# A nanobody against a bacterial starvation-inducible DNA-binding protein

The surface this nanobody covers on the bacterial starvation-inducible DNA-binding protein is built from helices and adjoining loops, with charged side chains standing among nonpolar ones. All structures and binding effects described here come from computation, and none is a laboratory measurement.

Target sequence: MKISIGLDAKQIKDNVKALSVLLADEHILYTKTRNAHWNVEGADFHAMHVFFESQYDELEEIIDEVAERIRQLGQMAPGSLKDFVQLTRLSERKLSKNDSQSFIKALLEDQESVISYIREVVAKMDDSKDFGTEDFLVGLLEKHEKMAWMLRAHL

Starting nanobody: QVQLQESGGGLVQAGDSLRLSCAASGRTDDIFSMGWFRQAPGKEREFVAGILLETGKTHYADFVKGRFTISRDNVKNTVYLQMNSLKPEDTAVYYCAASETVGSFDDVEYLEYWGQGTQVTVSS

Co-folded model of the target and the binder:
């Protein structure tokens, strides 16, 4: 589908490629955060249960926004679990322990990986006219940095 | 608008190694993924290995079991398949494939561009 929003096809394709990888990462991180919510054990269970819920609620909103940004650029968003598993840069290693510290460390590594990726994508956009996607990604960067800080504060 | 050219096939002995190359030309900036498929006589094309050009993430068919490695050279727009510990059952025509479309790169229906193929023959 051709759209007329002041961006050439190359700019759109490049940004959609990056957003599609990000969308996959967000889904994997979301799923791992829900896993932590369901499966954490320990004396801090209630606090962690509520904390992980707050994290994946934020990720759920981010997921929707990323997919919709892809659509706003006139492209189809990836929408299958197979696609997300194949596109993601994150791993789904099974943890050996279900304590809060083990989950928090794993999620922090993922959050920092997502943060680094968003930063790399934004840095490559120096010559891009897609200011909308750039601003969107910078906003996500700040949200993820806050989520990472909240995780790191438990270590 | 994307052309793919394989090279590096040939006849080798079981246990040998071989390196395939796939050079992409044309509008290569549009490529999202590249990969290798193979087809033995009378069989359907099957996925061997793939790589996402945005992130460098690789994926391998189960039968590879660490014997093959896909890699890329973004400067040359070239993807390589290093095949080690070759077996007679690896005998096939190996095809390079590429897609501009976000989606599964191990599914023949998602790959829009194909090379002509290069024969790999592994003798006992």
């Amino acid at each position: 589908m051709k759209i007329s929003i002041g961006l050439d096809a190359k700019q759109i394709k490049d940004n959609v490629k990056a957003l599609s990888v990000l969308l996959a990462d967000e889904h994997i991180l979301y799923t791992k955060t829900r896993n932590a919510h369901w499966n954490v054990e320990g004396a801090d269970f209630h606090a962690m249960h509520v904390f992980f819920e707050s994290q994946y609620d934020e990720l759920e909103e981010i997921i929707d926004e990323v997919a919709e940004r892809i659509r706003q650029l006139g492209q189809m968003a990836p929408g299958s679990l197979k696609d997300f598993v194949q596109l993601t840069r994150l791993s789904e290693r099974k943890l050996s322990k279900n304590d809060s510290q083990s989950f928090i460390k794993a999620l922090l590594e993922d959050q920092e990986s997502v943060i680094s990726y968003i930063r790399e994508v934004v840095a490559k956009m120096d010559d891009s006219k897609d200011f909308g996607t750039e601003d969107f990604l910078v906003g996500l960067l700040e949200k993820h940095e806050k989520m990472a800080w909240m995780l790191r504060a438990h270590l | 608008q994307v052309q793919l050219q394989e090279s590096g096939g040939g006849l080798v002995q079981a246990g040998d190694s071989l390196r395939l190359s796939c050079a992409a030309s044309g509008r290569t900036d549009d490529i999202f993924s590249m990969g290798w498929f193979r087809q033995a006589p009378g069989k359907e094309r099957e996925f061997v290995a793939g790589i996402l050009l945005e992130t460098g993430k690789t994926h391998y068919a189960d039968f590879v079991k660490g014997r093959f490695t896909i890699s890329r050279d973004n400067v040359k727009n070239t993807v390589y398949l290093q095949m080690n510990s070759l077996k007679p059952e690896d005998t096939a025509v190996y095809y390079c494939a590429a897609s501009e479309t976000v989606g599964s790169f191990d599914d023949v229906e998602y790959l829009e561009y194909w090379g002509q193929g290069t024969q790999v023959t592994v003798s006992s």

Residues are numbered sequentially along each chain, without an antibody numbering scheme. Each candidate carries swaps in the nanobody's binding loops (CDR1 to CDR3) or beside them, and is compared with the baseline, the best design so far.

## Candidate 1: Thr55→Phe, Ser104→Lys, Phe105→Thr

In CDR2, Thr55 rests against target Val21 and Arg89. In CDR3, Ser104 lies against target Lys82 and hydrogen-bonds to Asp83, while Phe105 grazes Gln86. The swaps are predicted to diminish binding and are dropped. No reliable binding mode emerges; crowding at 55 or 104 is one possible cause.

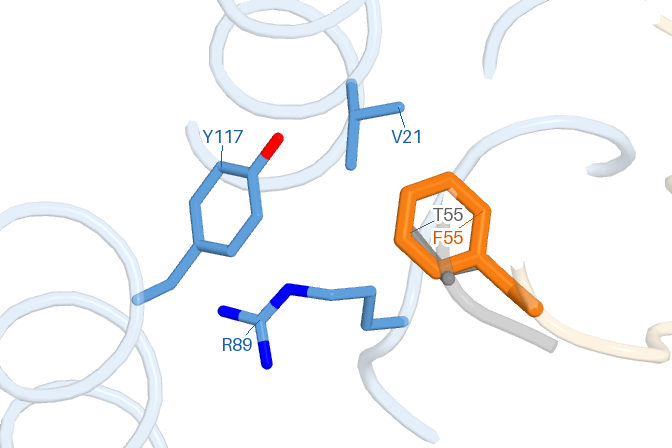
Thr55→Phe near target Val21, Arg89 and Tyr117, with the old side chain gray, the new one orange and target residues blue. The close-ups each come from a single predicted structure, whose polar contacts are dashed; only those that persist from model to model count as bonds in the text.

## Candidate 2: Gly103→Phe, Phe105→Ile, Asp107→Glu

Within CDR3, Gly103 skims target Asp83 and Gln86, Phe105 skims Gln86, and Asp107 has no lasting partner. Predicted affinity increases, making this the baseline.

Phe103 settles against target Met76 and Ala77, Glu107 forms a salt bridge with Lys82, and Ile105 remains peripheral. Added nonpolar contact and a longer acidic side chain plausibly outweigh the hydrogen bonds lost from binder Asp29 and Ile31 to target Lys17, and from Ser104 to Asp83.

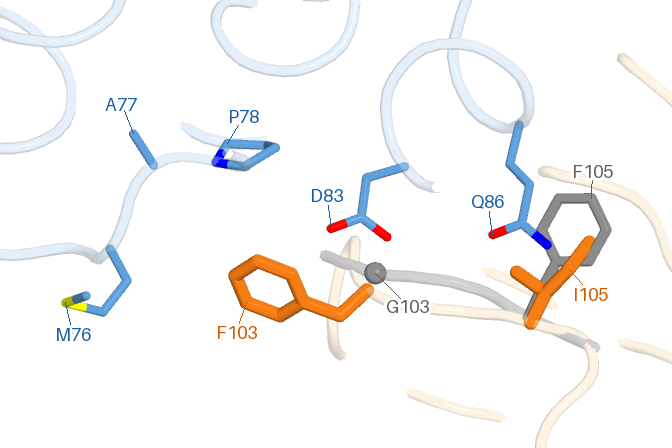
Gly103→Phe and Phe105→Ile with target Met76, Ala77, Pro78, Asp83 and Gln86.

## Candidate 3: Phe103→Trp, Ser104→Phe

Phe103 covers target Met76 and Ala77, while Ser104 now only brushes Lys82, Asp83 and Gln86. This candidate is predicted to bind worse and is set aside. Its placement is uncertain, but two enlarged neighbors may be more than the loop can accommodate.

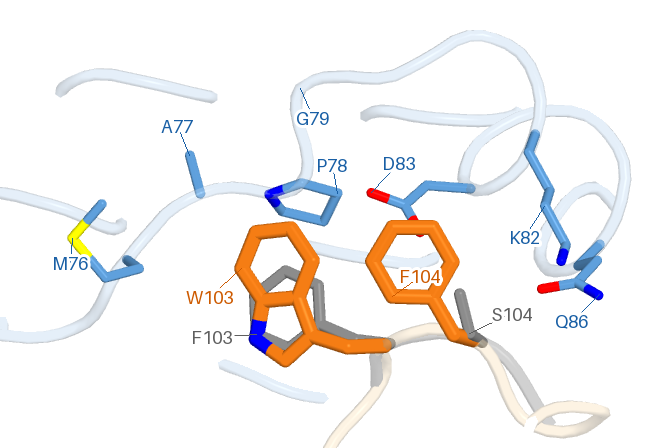
Phe103→Trp and Ser104→Phe with target Met76, Ala77, Pro78, Lys82 and Asp83.

## Candidate 4: Glu54→Val, Thr55→Trp

In CDR2, Glu54 lightly touches target Lys17, Ala18, Val21 and Tyr117, and Thr55 meets Val21 and Arg89. The pair is predicted to destabilize the complex, so the baseline stands.

Val54 finds no stable partner, and Trp55 trades target Val21 for Thr88 while keeping Arg89. Binder Val102 gains target Leu87 and Ser104 regains its bond to Asp83, but Asp29 loses a salt bridge with Lys10. Leaving nonpolar Val21 may be part of the cost.

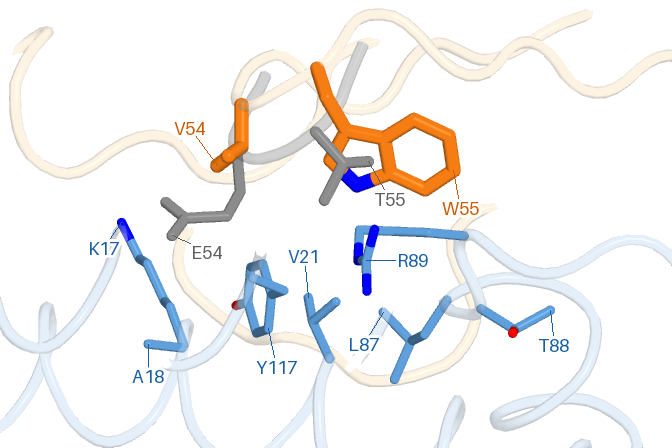
Thr55→Trp and Glu54→Val with target Lys17, Val21, Thr88 and Arg89.

## Candidate 5: Phe32→Tyr, Glu54→Leu, Lys57→Ala

Phe32 in CDR1 leans on target Lys17 and Leu87, and Glu54 makes only glancing contacts. Lys57 in CDR2 hydrogen-bonds to the backbone of target Val85 and Thr88 and lies along Gln86. Predicted affinity decreases sharply, and the swaps are discarded.

The complex cannot be modelled with confidence. Alanine cannot supply lysine's side-chain hydrogen bonds, and tyrosine may bring a hydroxyl into a nonpolar contact.

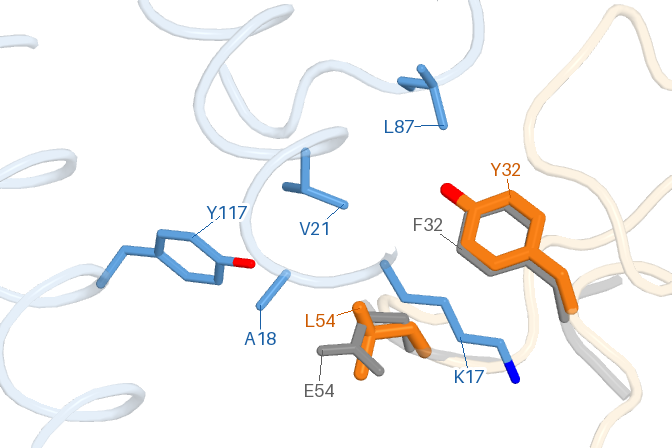
Phe32→Tyr and Glu54→Leu with target Lys17, Val21, Leu87 and Tyr117.

## Candidate 6: Ser104→Arg, Asp106→Gly

Ser104 sits loosely by target Lys82, Asp83 and Gln86, and Asp106 forms a salt bridge with Lys82. The change is predicted to diminish binding and is not kept. No dependable structure results, though removing an acid and adding a base near Lys82 would be expected to weaken the attraction.

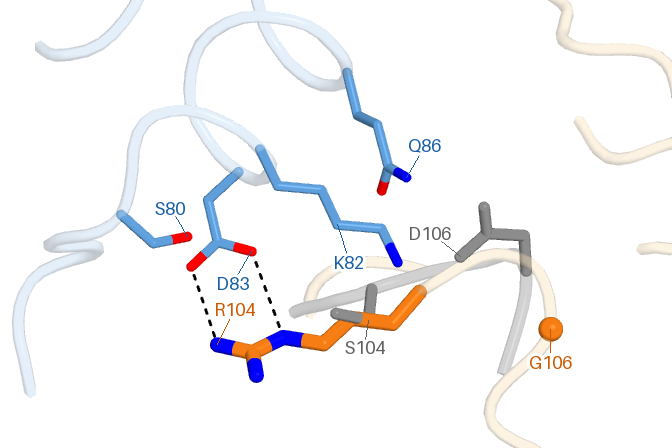
Ser104→Arg and Asp106→Gly with target Lys82, Asp83 and Gln86.

## Candidate 7: Ile31→Leu, Glu54→Leu

Ile31 in CDR1 grazes target Lys17, while Glu54 skims Lys17, Ala18, Val21 and Tyr117. Together the swaps are predicted to stabilize the complex, and they enter the baseline.

Leu31 hydrogen-bonds through its backbone to target Lys17, and Leu54 lies against the same residue, although binder Asp29 loses its salt bridge with Lys10. Lysine's hydrocarbon stem probably suits leucine. The loss in candidate 5 therefore more likely arises at 32 or 57.

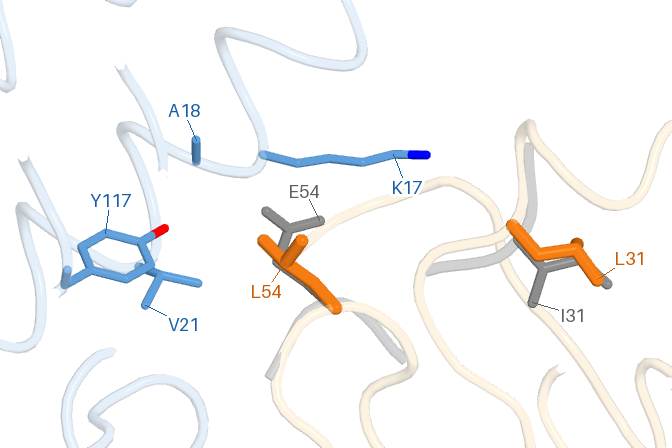
Glu54→Leu and Ile31→Leu with target Lys17, Ala18, Val21 and Tyr117.

## Candidate 8: Leu54→Glu, Phe103→Gly, Glu107→Asp

These swaps restore starting residues. Leu54 currently contacts target Lys17, Phe103 covers Met76, Ala77 and Pro78, and Glu107 pairs with Lys82. The candidate is predicted to bind far worse, leaving the baseline in place.

All those interactions disappear, and a new contact between binder Val102 and target Leu87 does not compensate. This supports the three residues as a group without separating their contributions.

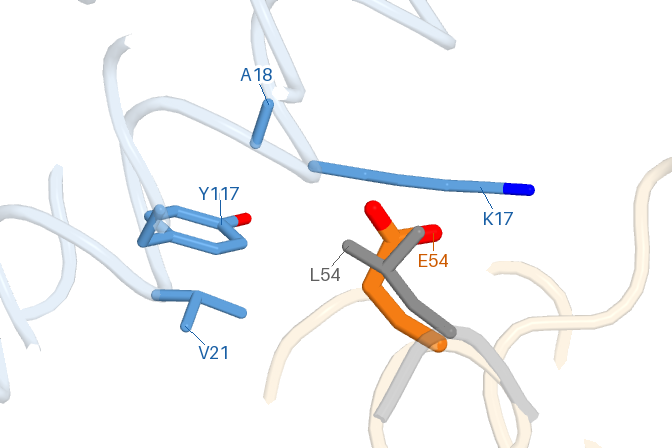
Leu54→Glu with target Lys17, Ala18, Val21 and Tyr117.

## Candidate 9: Asp30→Phe, Thr55→Asp

Asp30 in CDR1 makes a backbone hydrogen bond to target Lys17, and Thr55 rests on Val21 and Arg89. A large decrease in predicted affinity rules the pair out. With no trustworthy geometry, the cause is conjectural: CDR1 loses an acid near target lysines, and a charge arrives beside nonpolar Val21.

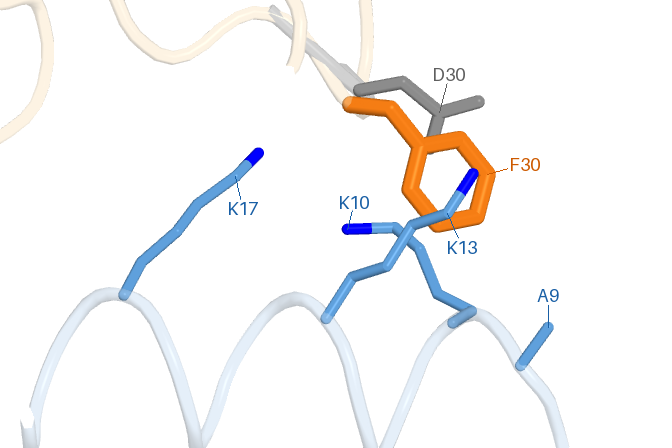
Asp30→Phe, laid onto the earlier design's pose, with target Lys10, Lys13 and Lys17.

## Candidate 10: Asp29→Asn, Phe32→His, Val102→Leu

Asp29 in CDR1 brushes target Lys10 and Lys17, and Phe32 contacts Lys17 and Leu87. Val102 in CDR3 nestles among target Lys17, Ser20 and Pro78. The combination is predicted to destabilize the complex severely and is abandoned.

Its binding mode is unresolved. Histidine, like tyrosine, makes position 32 more polar, though the lost charge at 29 or added bulk at 102 could also matter.

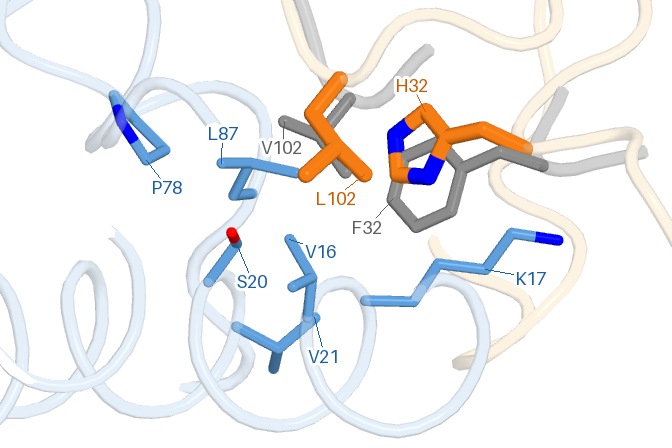
Val102→Leu and Phe32→His with target Lys17, Ser20, Pro78 and Leu87.

## Candidate 11: Thr58→Lys, Ser104→Gly

Thr58 in CDR2 has no consistent target contact, and Ser104 skims target Asp83 and Gln86. These swaps are predicted to boost binding and are carried forward.

Neither position gains a partner, so the direct contacts do not explain the result. Binder Val102 does pick up target Leu87, perhaps because glycine lets CDR3 settle differently.

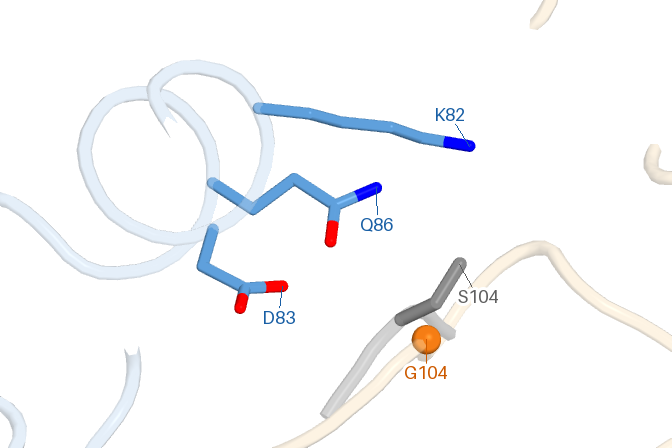
Ser104→Gly with target Lys82, Asp83 and Gln86.

## Candidate 12: Thr101→Ser, Ile105→Val, Val108→Ala

Of these CDR3 residues, only Ile105 reaches the target, lightly touching Gln86. Predicted affinity is essentially unchanged, and the baseline stays.

The smaller side chains remain just as peripheral, which probably explains the tolerance. Binder Phe103 gains contact with target Asp83 as Val102 loses Leu87.

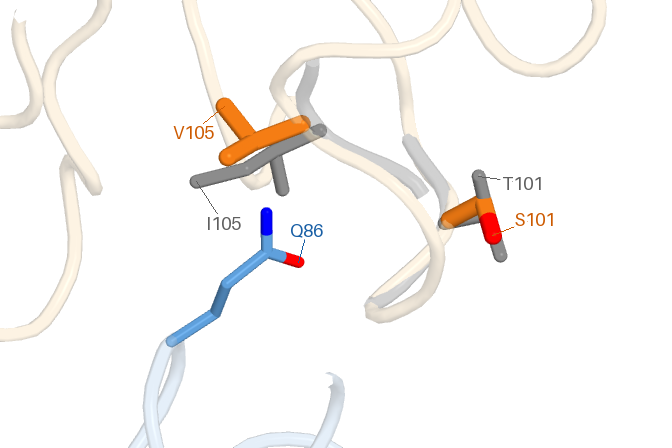
Ile105→Val and Thr101→Ser with target Gln86.

## Candidate 13: Glu100→Asp, Ile105→Leu, Leu111→Gln

In CDR3, Glu100 forms a salt bridge with target Lys13, Ile105 grazes Gln86, and Leu111 has no regular partner. The candidate is predicted to bind about equally well and is not adopted.

The shorter Asp100 only brushes target Lys13 and Lys17, while Leu105 and Gln111 add no contact. The salt bridge seems dispensable, at least while an acid remains nearby.

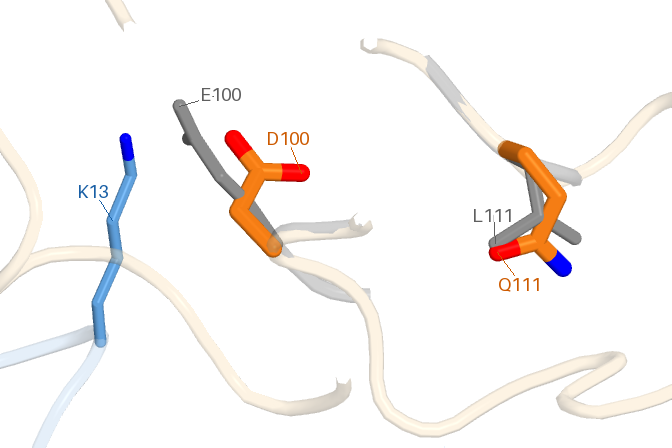
Glu100→Asp and Leu111→Gln with target Lys13.

## Candidate 14: Asp30→Ser, Leu52→Ser

Asp30 bonds through its backbone to target Lys17, and Leu52 in CDR2 presses against Leu87. Predicted affinity decreases, so neither swap is retained.

Ser30 preserves the backbone bond, and binder Asp29 recovers its salt bridge with target Lys10, but Ser52 no longer holds Leu87. That lost nonpolar contact is the likelier cause, although the missing charge at 30 may contribute.

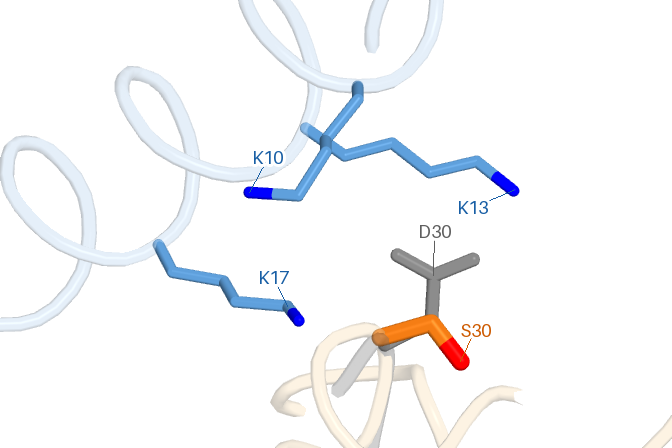
Asp30→Ser with target Lys10, Lys13 and Lys17.

## Candidate 15: Val102→Asp, Asp106→Asn

Val102 fits against target Lys17, Ser20 and Leu87. Asp106 pairs with target Lys82 and hydrogen-bonds to Gln86. The swaps are predicted to diminish binding greatly and are rejected.

No credible arrangement emerges. Aspartate would put a charge into a partly nonpolar site, and asparagine cannot form a salt bridge.

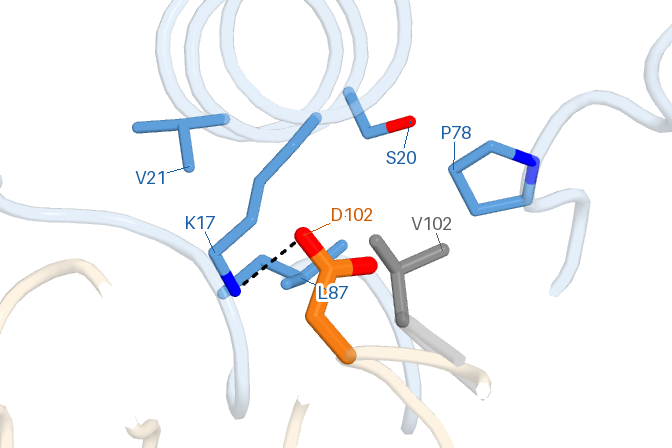
Val102→Asp with target Lys17, Ser20, Val21, Pro78 and Leu87.

## The resulting design

Candidate 11 is the best overall, combining Ile31→Leu, Glu54→Leu, Thr58→Lys, Gly103→Phe, Ser104→Gly, Phe105→Ile and Asp107→Glu. It is predicted to bind far better than the starting nanobody, with moderate confidence in the modelled interface.

Final nanobody: QVQLQESGGGLVQAGDSLRLSCAASGRTDDLFSMGWFRQAPGKEREFVAGILLLTGKKHYADFVKGRFTISRDNVKNTVYLQMNSLKPEDTAVYYCAASETVFGIDEVEYLEYWGQGTQVTVSS

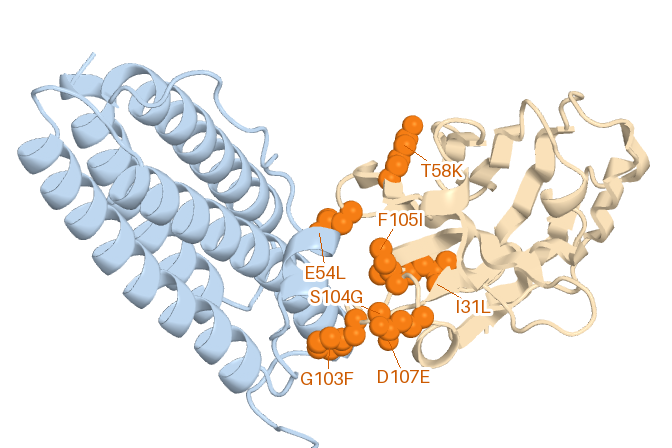
The final complex, with the target pale blue, the binder pale orange and side chains that differ from the start as orange spheres.

## What this target wants from a binder

The predictions favor nonpolar side chains around target Lys17 and Leu87, supplied by binder Phe32, Leu52, Leu54 and Val102, and a phenylalanine at 103 over target Met76, Ala77 and Pro78. Polar contacts complete the interface: binder Asp106 and Glu107 pair with target Lys82, Lys57 and His59 bond to the target backbone between Val85 and Thr88, and the backbone of Asp30 engages Lys17.

Binder position 104 fares best small, and 55 as threonine against target Val21 and Arg89. Positions 101, 105, 108 and 111 appear tolerant of the changes tried. The predictions disfavor bulk at 55 or 104, polar replacements at 32, 52 or 102, and loss of the acid at 106. Because every candidate combines swaps, each preference remains an inference.